Tuning a nanobody against a TnsA domain protein

The target is a TnsA endonuclease N-terminal domain-containing protein from a Clostridium species.

Target sequence: MKSDKTKLDEKRCLGEGPDYTGFILARESGSIGTAVSVYDPIAGRKVELLSQGEAELFWIIRFWDGVKEIREQMMLAPEIVAEICTEFEFRRPSHILSTDLLVEYENGNMTAYSVKSDRSALFQPNLEPRKQRRILERQKIEQEYWRRHGAEFKIVFRTDLNPVYTRNVEAAMAFYDPRFVNSEEDMLKYLVAHKKIRIDMENGPVPYARLCRELPDIKARYRMALRDGNTGQIRLEGYYAEGN

Starting nanobody, numbered sequentially along the chain: QVQLVESGGGLVQAGGSLRLSCAVSGRTLSTLNMGWFRQAPGKEREFVAGIRKSGGSTYVADSAKGRFTISRDNAKNSVYLQMDSLKPEDTALYYCAANGPSPGLKIGGARTFDYWGQGTQVTVSS

Co-folded model of the target and the binder:
């Protein structure tokens, strides 16, 4: 396991886009969870995530409107963490802390996310009181750190993630790069990934086979929207669970 | 800042109907994920219904499915809860909540919403 000094010397957390490297890499994690590597076609790089919950949340966020960058394992500046610990009378961490996901939006706003498996990660009735206190202090440190940087801080539980949404996003984003498009179904996934077509991603698998059969009608609606001065985006309201 | 004002509560006989309103100010409703919660005496605040921003999907708790409908009017910057076939068990203080979970995140507990109204009382007599 690499030391904090070695990680700093490697200039982790300092790159942008394809050059970004998080402070903790998947193979460096000591967690029992399953580390996951995914490819971000927008950033043009592998993203190394330390749990399935982080990977699921990554895909959910990747598809939100206005997301500019998603940075995994963003280190917290240790001098600022030390100031927070002094002010709040917390025990100083022995290692540099990092936030699971830092999201920067096109408008410049930022939100930091800590991902937990479920609510028991915050409180366990039989946990030694000192260990329970350290869990709460760590959350407070991250919250205060990001507050000082003008960012929101949120805790997300994997049990609150919608796996249907995650799978729909992952399926569409696999065709974000047009070089992988080889069929009408691939083309529809490309259009969904680029937000040219908006469809219900939450209430069931996207019905690509049905959409392919209705493609001429969809194309006609798209042409009409362009003639009417729309921005070249259409909504497919009749393709969500209500219509079955 | 977002401000929420509920109205439309009151006393109603079992089997009756009420429509709750939530007026939203400070932000455009189309940018907000909205929800209704309720709290009966001695119980925790529980989710009733939610609606995603920009004409998104609606969600209704199992205890209210088929009886309650959430809707929005972006022009009036307001969210509504139509409550039909009311039961005494529906008696509670009803809260409007704003800026809830984004798409892909389940609408779960109260802690996932940022802004809250003061509540409007609904009392269902038998």
């Amino acid at each position: 396991m690499k030391s904090d000094k070695t990680k700093l010397d490697e200039k982790r957390c300092l790159g942008e886009g394809p050059d970004y490297t998080g402070f903790i890499l998947a193979r460096e994690s000591g967690s029992i969870g399953t580390a996951v590597s995914v490819y971000d076609p927008i950033a043009g790089r592998k993203v190394e995530l330390l749990s399935q919950g982080e990977a699921e949340l990554f895909w959910i966020i990747r598809f939100w409107d206005g997301v500019k960058e998603i940075r995994e394992q963003m280190m917290l500046a240790p001098e600022i963490v030390a100031e927070i610990c002094t002010e709040f009378e917390f025990r100083r961490p022995s290692h540099i802390l990092s936030t699971d996901l830092l999201v920067e939006y096109e408008n410049g706003n930022m939100t930091a996310y800590s991902v937990k498996s479920d609510r028991s990660a915050l409180f366990q009735p039989n946990l030694e009181p000192r260990k329970q206190r350290r869990i709460l202090e760590r959350q407070k440190i991250e919250q205060e750190y990001w507050r000082r940087h003008g960012a929101e801080f949120k805790i997300v539980f994997r049990t609150d993630l919608n796996p249907v949404y995650t799978r729909n996003v992952e399926a569409a984003m696999a065709f974000y790069d047009p070089r992988f498009v080889n069929s009408e179904e691939d083309m529809l996934k490309y259009l969904v990934a680029h937000k040219k077509i908006r469809i219900d991603m939450e209430n069931g698998p996207v019905p690509y086979a049905r959409l392919c059969r209705e493609l001429p009608d969809i194309k006609a609606r798209y042409r009409m929207a362009l003639r009417d001065g729309n921005t070249g985006q259409i909504r497919l309201e009749g393709y969500y669970a209500e219509g079955n | 800042q977002v401000q929420l004002v509920e109205s439309g509560g009151g006393l109603v006989q079992a089997g009756g109907s009420l429509r709750l309103s939530c007026a939203v100010s400070g932000r455009t409703l189309s940018t907000l994920n909205m929800g209704w919660f309720r709290q009966a005496p001695g119980k925790e605040r529980e989710f009733v219904a939610g609606i995603r921003k920009s004409g998104g999907s609606t969600y209704v708790a199992d205890s209210a499915k088929g009886r309650f409908t959430i809707s929005r009017d972006n022009a009036k910057n307001s969210v509504y809860l139509q409550m039909d076939s009311l039961k005494p068990e529906d008696t509670a203080l009803y809260y409007c909540a704003a800026n809830g979970p984004s798409p892909g995140l389940k609408i779960g507990g109260a802690r996932t919403f940022d802004y809250w109204g003061q509540g409007t009382q609904v009392t269902v007599s038998s």

All structures and binding effects here come from computation, not measurement.

Problem: Is mutating the nanobody's tyrosine 59 to phenylalanine, glycine 104 to arginine and aspartate 114 to glutamate positive, negative or null for affinity?

Solution: Strongly negative, the prediction says, with no reliable binding pose. Originally, Tyr59 in CDR2 hydrogen-bonds to target Glu202, and the backbone of Gly104 in CDR3 bonds to target Asn162 and Glu202. Phenylalanine lacks the hydroxyl, and arginine may crowd the loop.

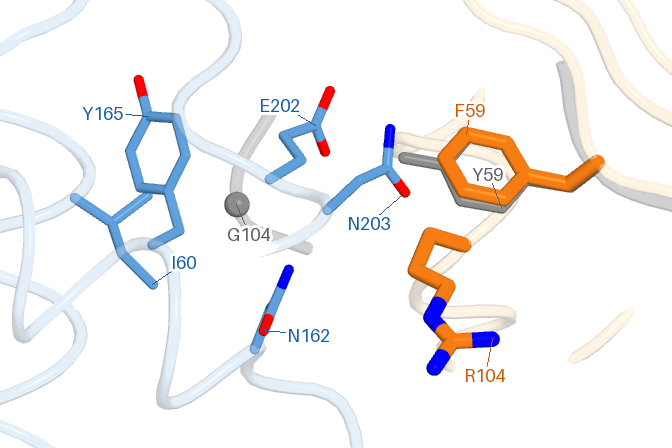
Glycine 104 to arginine and tyrosine 59 to phenylalanine on the earlier pose near target Asn162 and Glu202, with old side chains gray, new ones orange and target residues blue. Only one of the repeated predictions is pictured each time, with dashes for its possible hydrogen bonds; the text counts only contacts that most of the models share.

Problem: Do arginine 52 to tyrosine, serine 57 to tyrosine and glycine 104 to lysine help or hinder binding?

Solution: They are a large predicted hindrance, and no convincing complex forms. Tyrosine cannot replace Arg52's salt bridge to target Glu202, and lysine may not fit where glycine sat.

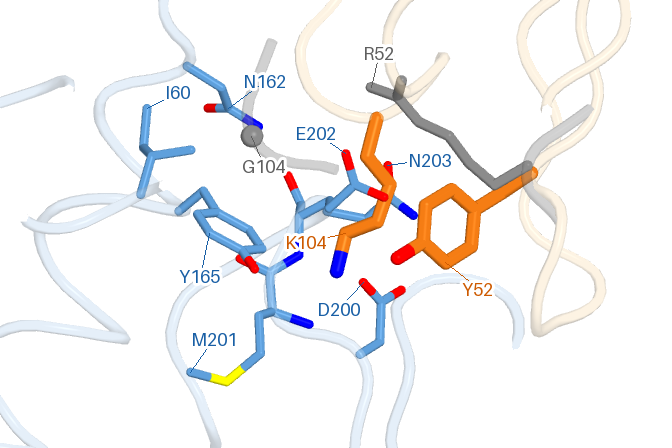
Glycine 104 to lysine and arginine 52 to tyrosine on the earlier pose, near target Asn162 and Glu202.

Problem: Are arginine 52 to lysine and serine 102 to phenylalanine predicted to strengthen or weaken binding?

Solution: They are predicted to weaken it greatly, leaving the pose uncertain. Lysine keeps the charge but may miss target Glu202, while phenylalanine may be too bulky where Ser102 rests against target Trp64.

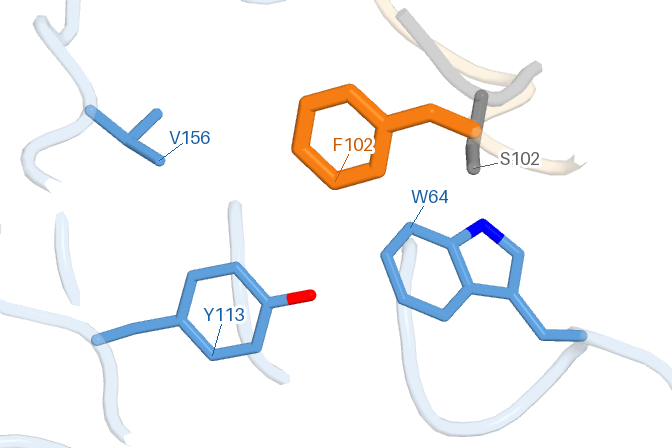
Serine 102 to phenylalanine beside target Trp64 and Val156.

Problem: Do serine 102 to arginine and aspartate 114 to tryptophan sacrifice binding strength?

Solution: Yes, predicted strength falls, and the variant finds no dependable placement. Asp114 had no stable contact to lose, so crowding at target Trp64 is plausible, though either mutation could be responsible.

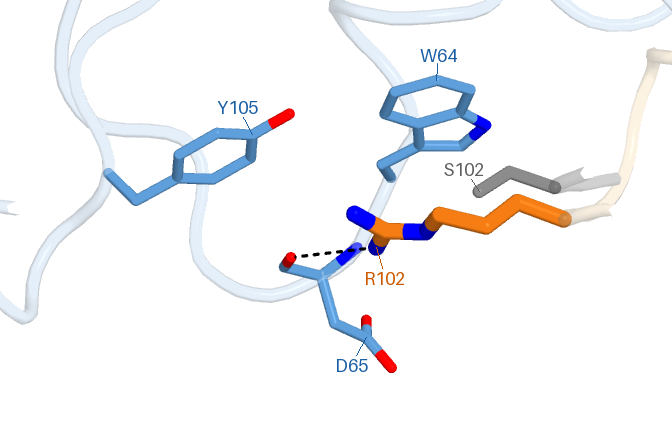
Serine 102 to arginine near target Trp64 and Asp65.

Problem: Tyrosine 59 to glutamate, proline 103 to leucine and glycine 104 to isoleucine: keep or toss?

Solution: Toss; predicted binding worsens sharply, with no trustworthy pose. Pro103 normally lies against target Tyr165 and bonds through its backbone to target Trp64. Replacing the proline-glycine pair probably distorts the loop, and Glu59 may repel target Glu202.

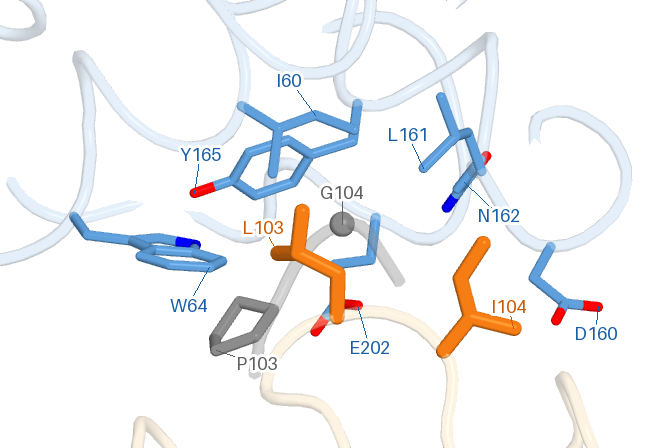
Glycine 104 to isoleucine and proline 103 to leucine on the earlier pose, near target Trp64, Asn162 and Tyr165.

Problem: How do arginine 111 to tyrosine and phenylalanine 113 to tyrosine rate for affinity?

Solution: Positive, by prediction, and this variant becomes the baseline. Arg111 in CDR3 formed a salt bridge with target Asp160 but sat against the like-charged target Arg119. Tyr111 instead meets target Leu122 and Phe157, plausibly trading repulsion for hydrophobic packing. The binder's Leu105 also gains contact with target Leu161, while the binder's Tyr113 makes no lasting contact.

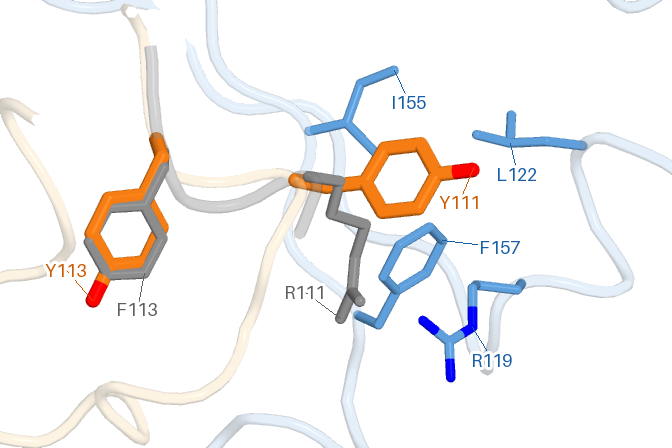
Arginine 111 to tyrosine and phenylalanine 113 to tyrosine, with the old binder overlaid on the new pose, near target Arg119, Leu122 and Phe157.

Problem: What is the verdict on serine 102 to asparagine with glycine 108 to serine?

Solution: A help to predicted binding, so both join the baseline. Asn102 leans on target Trp64 as serine did, and position 108 still has no steady partner, so the contacts leave the gain unexplained.

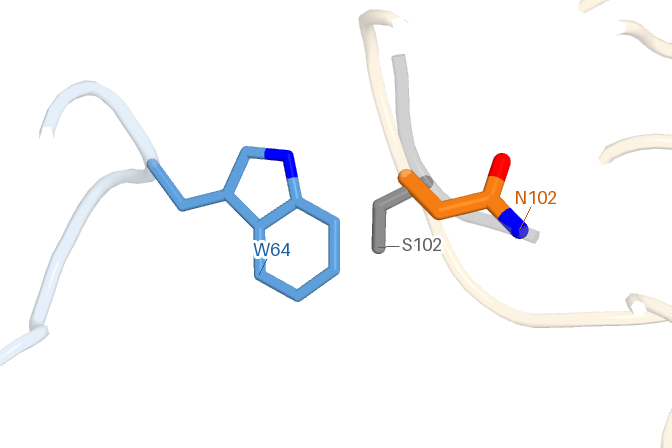
Serine 102 to asparagine beside target Trp64.

Problem: Should lysine 53 to tyrosine, asparagine 102 to tyrosine and threonine 112 to arginine strengthen or weaken binding?

Solution: They are predicted to weaken it greatly. Tyr53 and Tyr102 gain hydrogen bonds to target Glu202 and Lys154 respectively, but the nanobody shifts and Tyr111 leaves target Phe157. The new bonds apparently cannot make up for the altered fit.

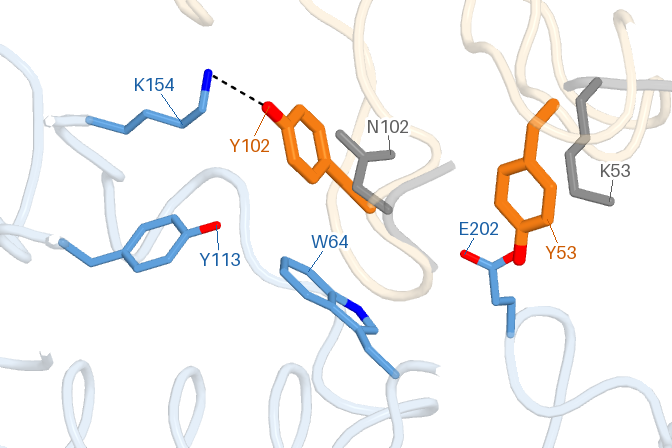
Asparagine 102 to tyrosine and lysine 53 to tyrosine near target Trp64, Lys154 and Glu202.

Problem: Do glycine 56 to asparagine and isoleucine 107 to glutamate cost binding strength?

Solution: Yes, modelled strength drops. Position 56 loses a faint touch on target Gly243, neither new residue engages the target steadily, and Tyr111 even gains a hydrogen bond to target Asp160. These contacts offer no clear cause.

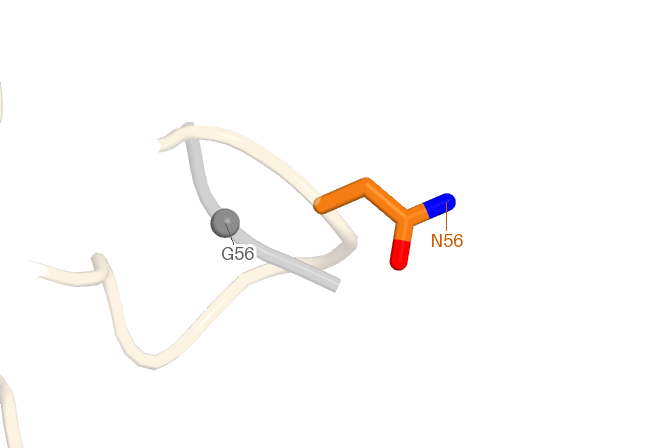
Glycine 56 to asparagine, with the old binder overlaid on the new pose and no target residue close enough to draw.

Problem: Glycine 55 to phenylalanine, proline 103 to tyrosine and glycine 104 to valine: keep or toss?

Solution: Toss; expected binding is far worse, and no clear pose emerges. Gly55 only grazed target Gly243, so the likelier trouble is bulk where Pro103 and Gly104 met target Trp64, Tyr165 and Asn162.

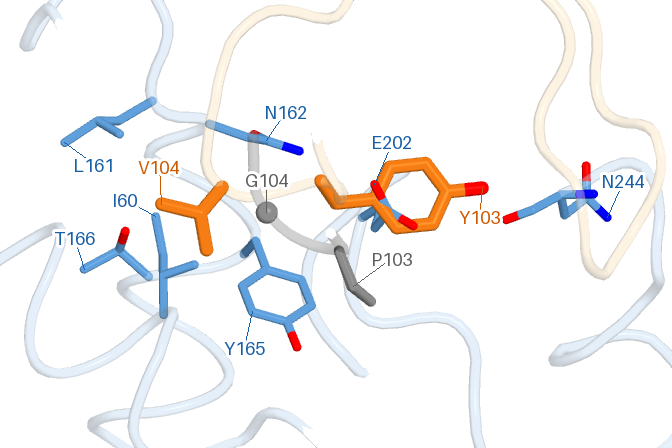
Proline 103 to tyrosine and glycine 104 to valine on the earlier pose, near target Asn162 and Tyr165.

Problem: Are asparagine 33 to aspartate and threonine 112 to asparagine positive, negative or null for affinity?

Solution: Null, by prediction, so the baseline stands. Position 33 in CDR1 stays unengaged, and Asn112 brushes target Ile155 and Val156 as well as Asp160. A new salt bridge from the binder's Glu44 to target Arg119 brings no evident net benefit.

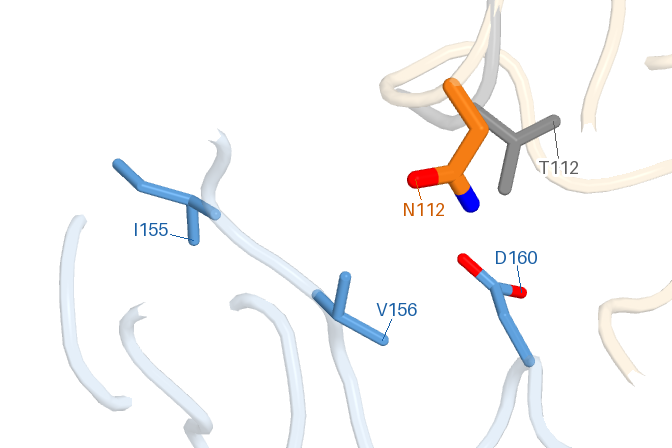
Threonine 112 to asparagine near target Ile155, Val156 and Asp160.

Problem: Are asparagine 102 to tyrosine and glycine 109 to tyrosine a help, a hindrance or neither?

Solution: A major predicted hindrance, with the pose left unresolved. Asn102 sat against target Trp64 and Gly109 skimmed target Asp160, and there may be too little room for the rings.

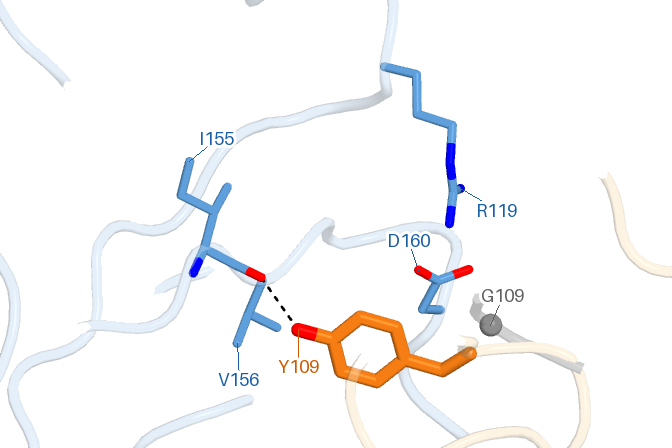
Glycine 109 to tyrosine near target Arg119 and Asp160.

Problem: Are arginine 52 to histidine and tyrosine 59 to alanine expected to strengthen or weaken binding?

Solution: They are expected to weaken it. The salt bridge to target Glu202 disappears, as does Tyr59's light contact with target Asn203. Histidine, shorter and mostly neutral, is probably a poor stand-in for arginine.

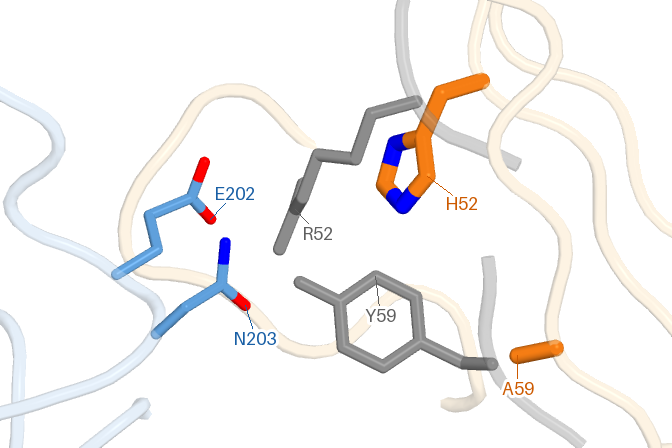
Arginine 52 to histidine and tyrosine 59 to alanine near target Glu202 and Asn203.

Problem: Do asparagine 102 to glycine and leucine 105 to lysine sacrifice binding strength?

Solution: Yes, a great deal of predicted strength. Gly102 hardly reaches target Trp64, and Lys105 keeps leucine's contact with that ring but loses target Ile60. A charge likely suits this greasy patch poorly.

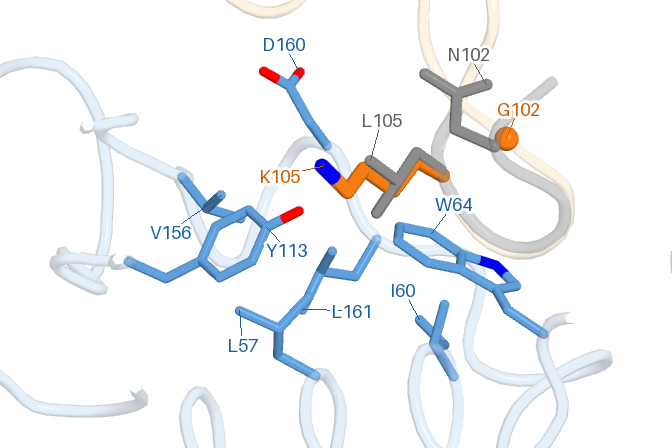
Leucine 105 to lysine and asparagine 102 to glycine among target Ile60, Trp64 and Leu161.

Problem: Arginine 52 to glycine and glycine 104 to proline: keep or toss?

Solution: Toss; computed binding is much worse, without a credible pose. Glycine cannot form the salt bridge to target Glu202, and proline, rigid and lacking a backbone NH, may disrupt the pairing with target Asn162.

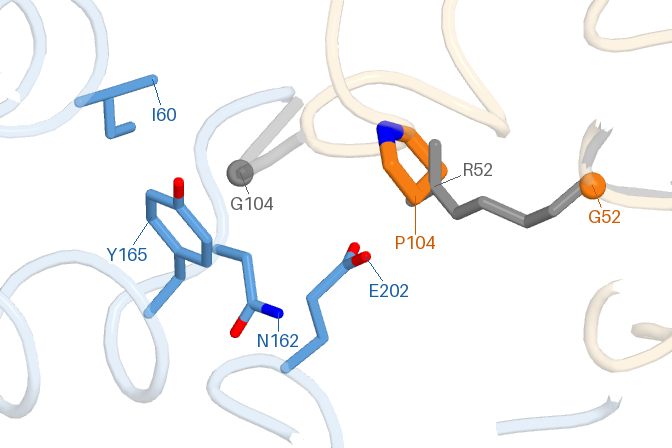
Glycine 104 to proline and arginine 52 to glycine on the earlier pose, near target Asn162 and Glu202.

Problem: How do serine 54 to arginine, serine 57 to glycine and threonine 112 to asparagine rate for affinity?

Solution: Positive in the prediction, and all are carried forward. Arg54 finds no steady partner, Gly57 gives up serine's hydrogen bond to the backbone of target Gly243, and Asn112 only skims target Ile155, Val156 and Asp160. The contacts do not account for the improvement.

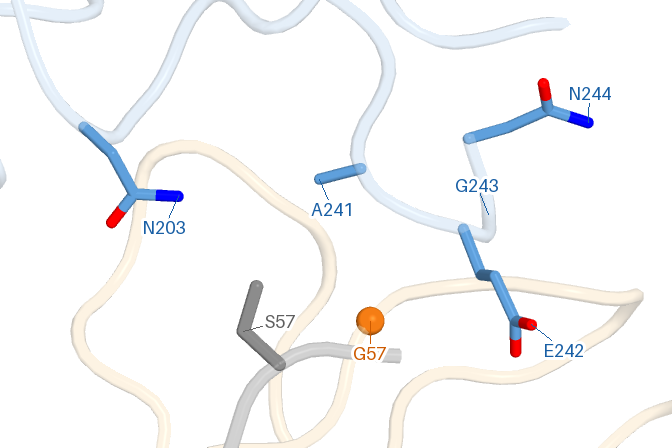
Serine 57 to glycine near target Asn203 and Gly243.

That variant is the best overall, predicted to bind far better than the start: QVQLVESGGGLVQAGGSLRLSCAVSGRTLSTLNMGWFRQAPGKEREFVAGIRKRGGGTYVADSAKGRFTISRDNAKNSVYLQMDSLKPEDTALYYCAANGPNPGLKISGAYNYDYWGQGTQVTVSS

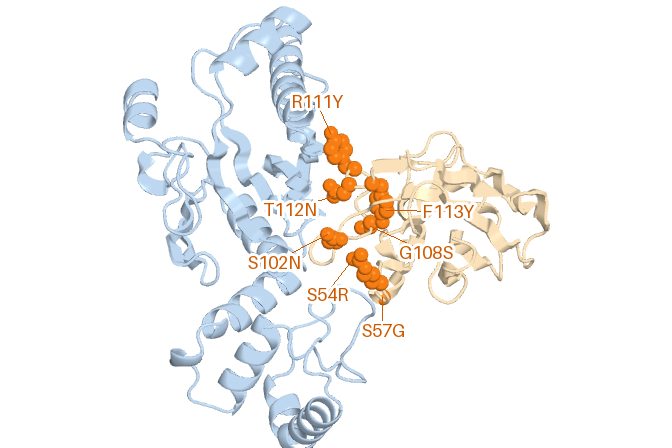
The final complex, with the target pale blue, the binder pale orange and side chains that differ from the start as orange spheres.

The predictions favor a binder that keeps its CDR3 core. Pro103 and Gly104 present backbone hydrogen bonds to target Trp64, Asn162 and Glu202. Hydrophobic Leu105 sits among target Ile60, Trp64, Val156 and Leu161, and Lys106 bonds to the backbone of target Thr159 and Asp160. Around that core, they favor a modest polar residue at 102 against target Trp64 and an uncharged aromatic at 111 against target Leu122, Ile155 and Phe157. The binder's Arg52 and Tyr59 hold target Glu202, while Asp114 pairs with target Lys154.

The predictions discourage replacing Pro103, Gly104 or Arg52, adding bulk at 102, or putting a charge at 105. Because every variant combines mutations, these are inferred patterns rather than isolated effects.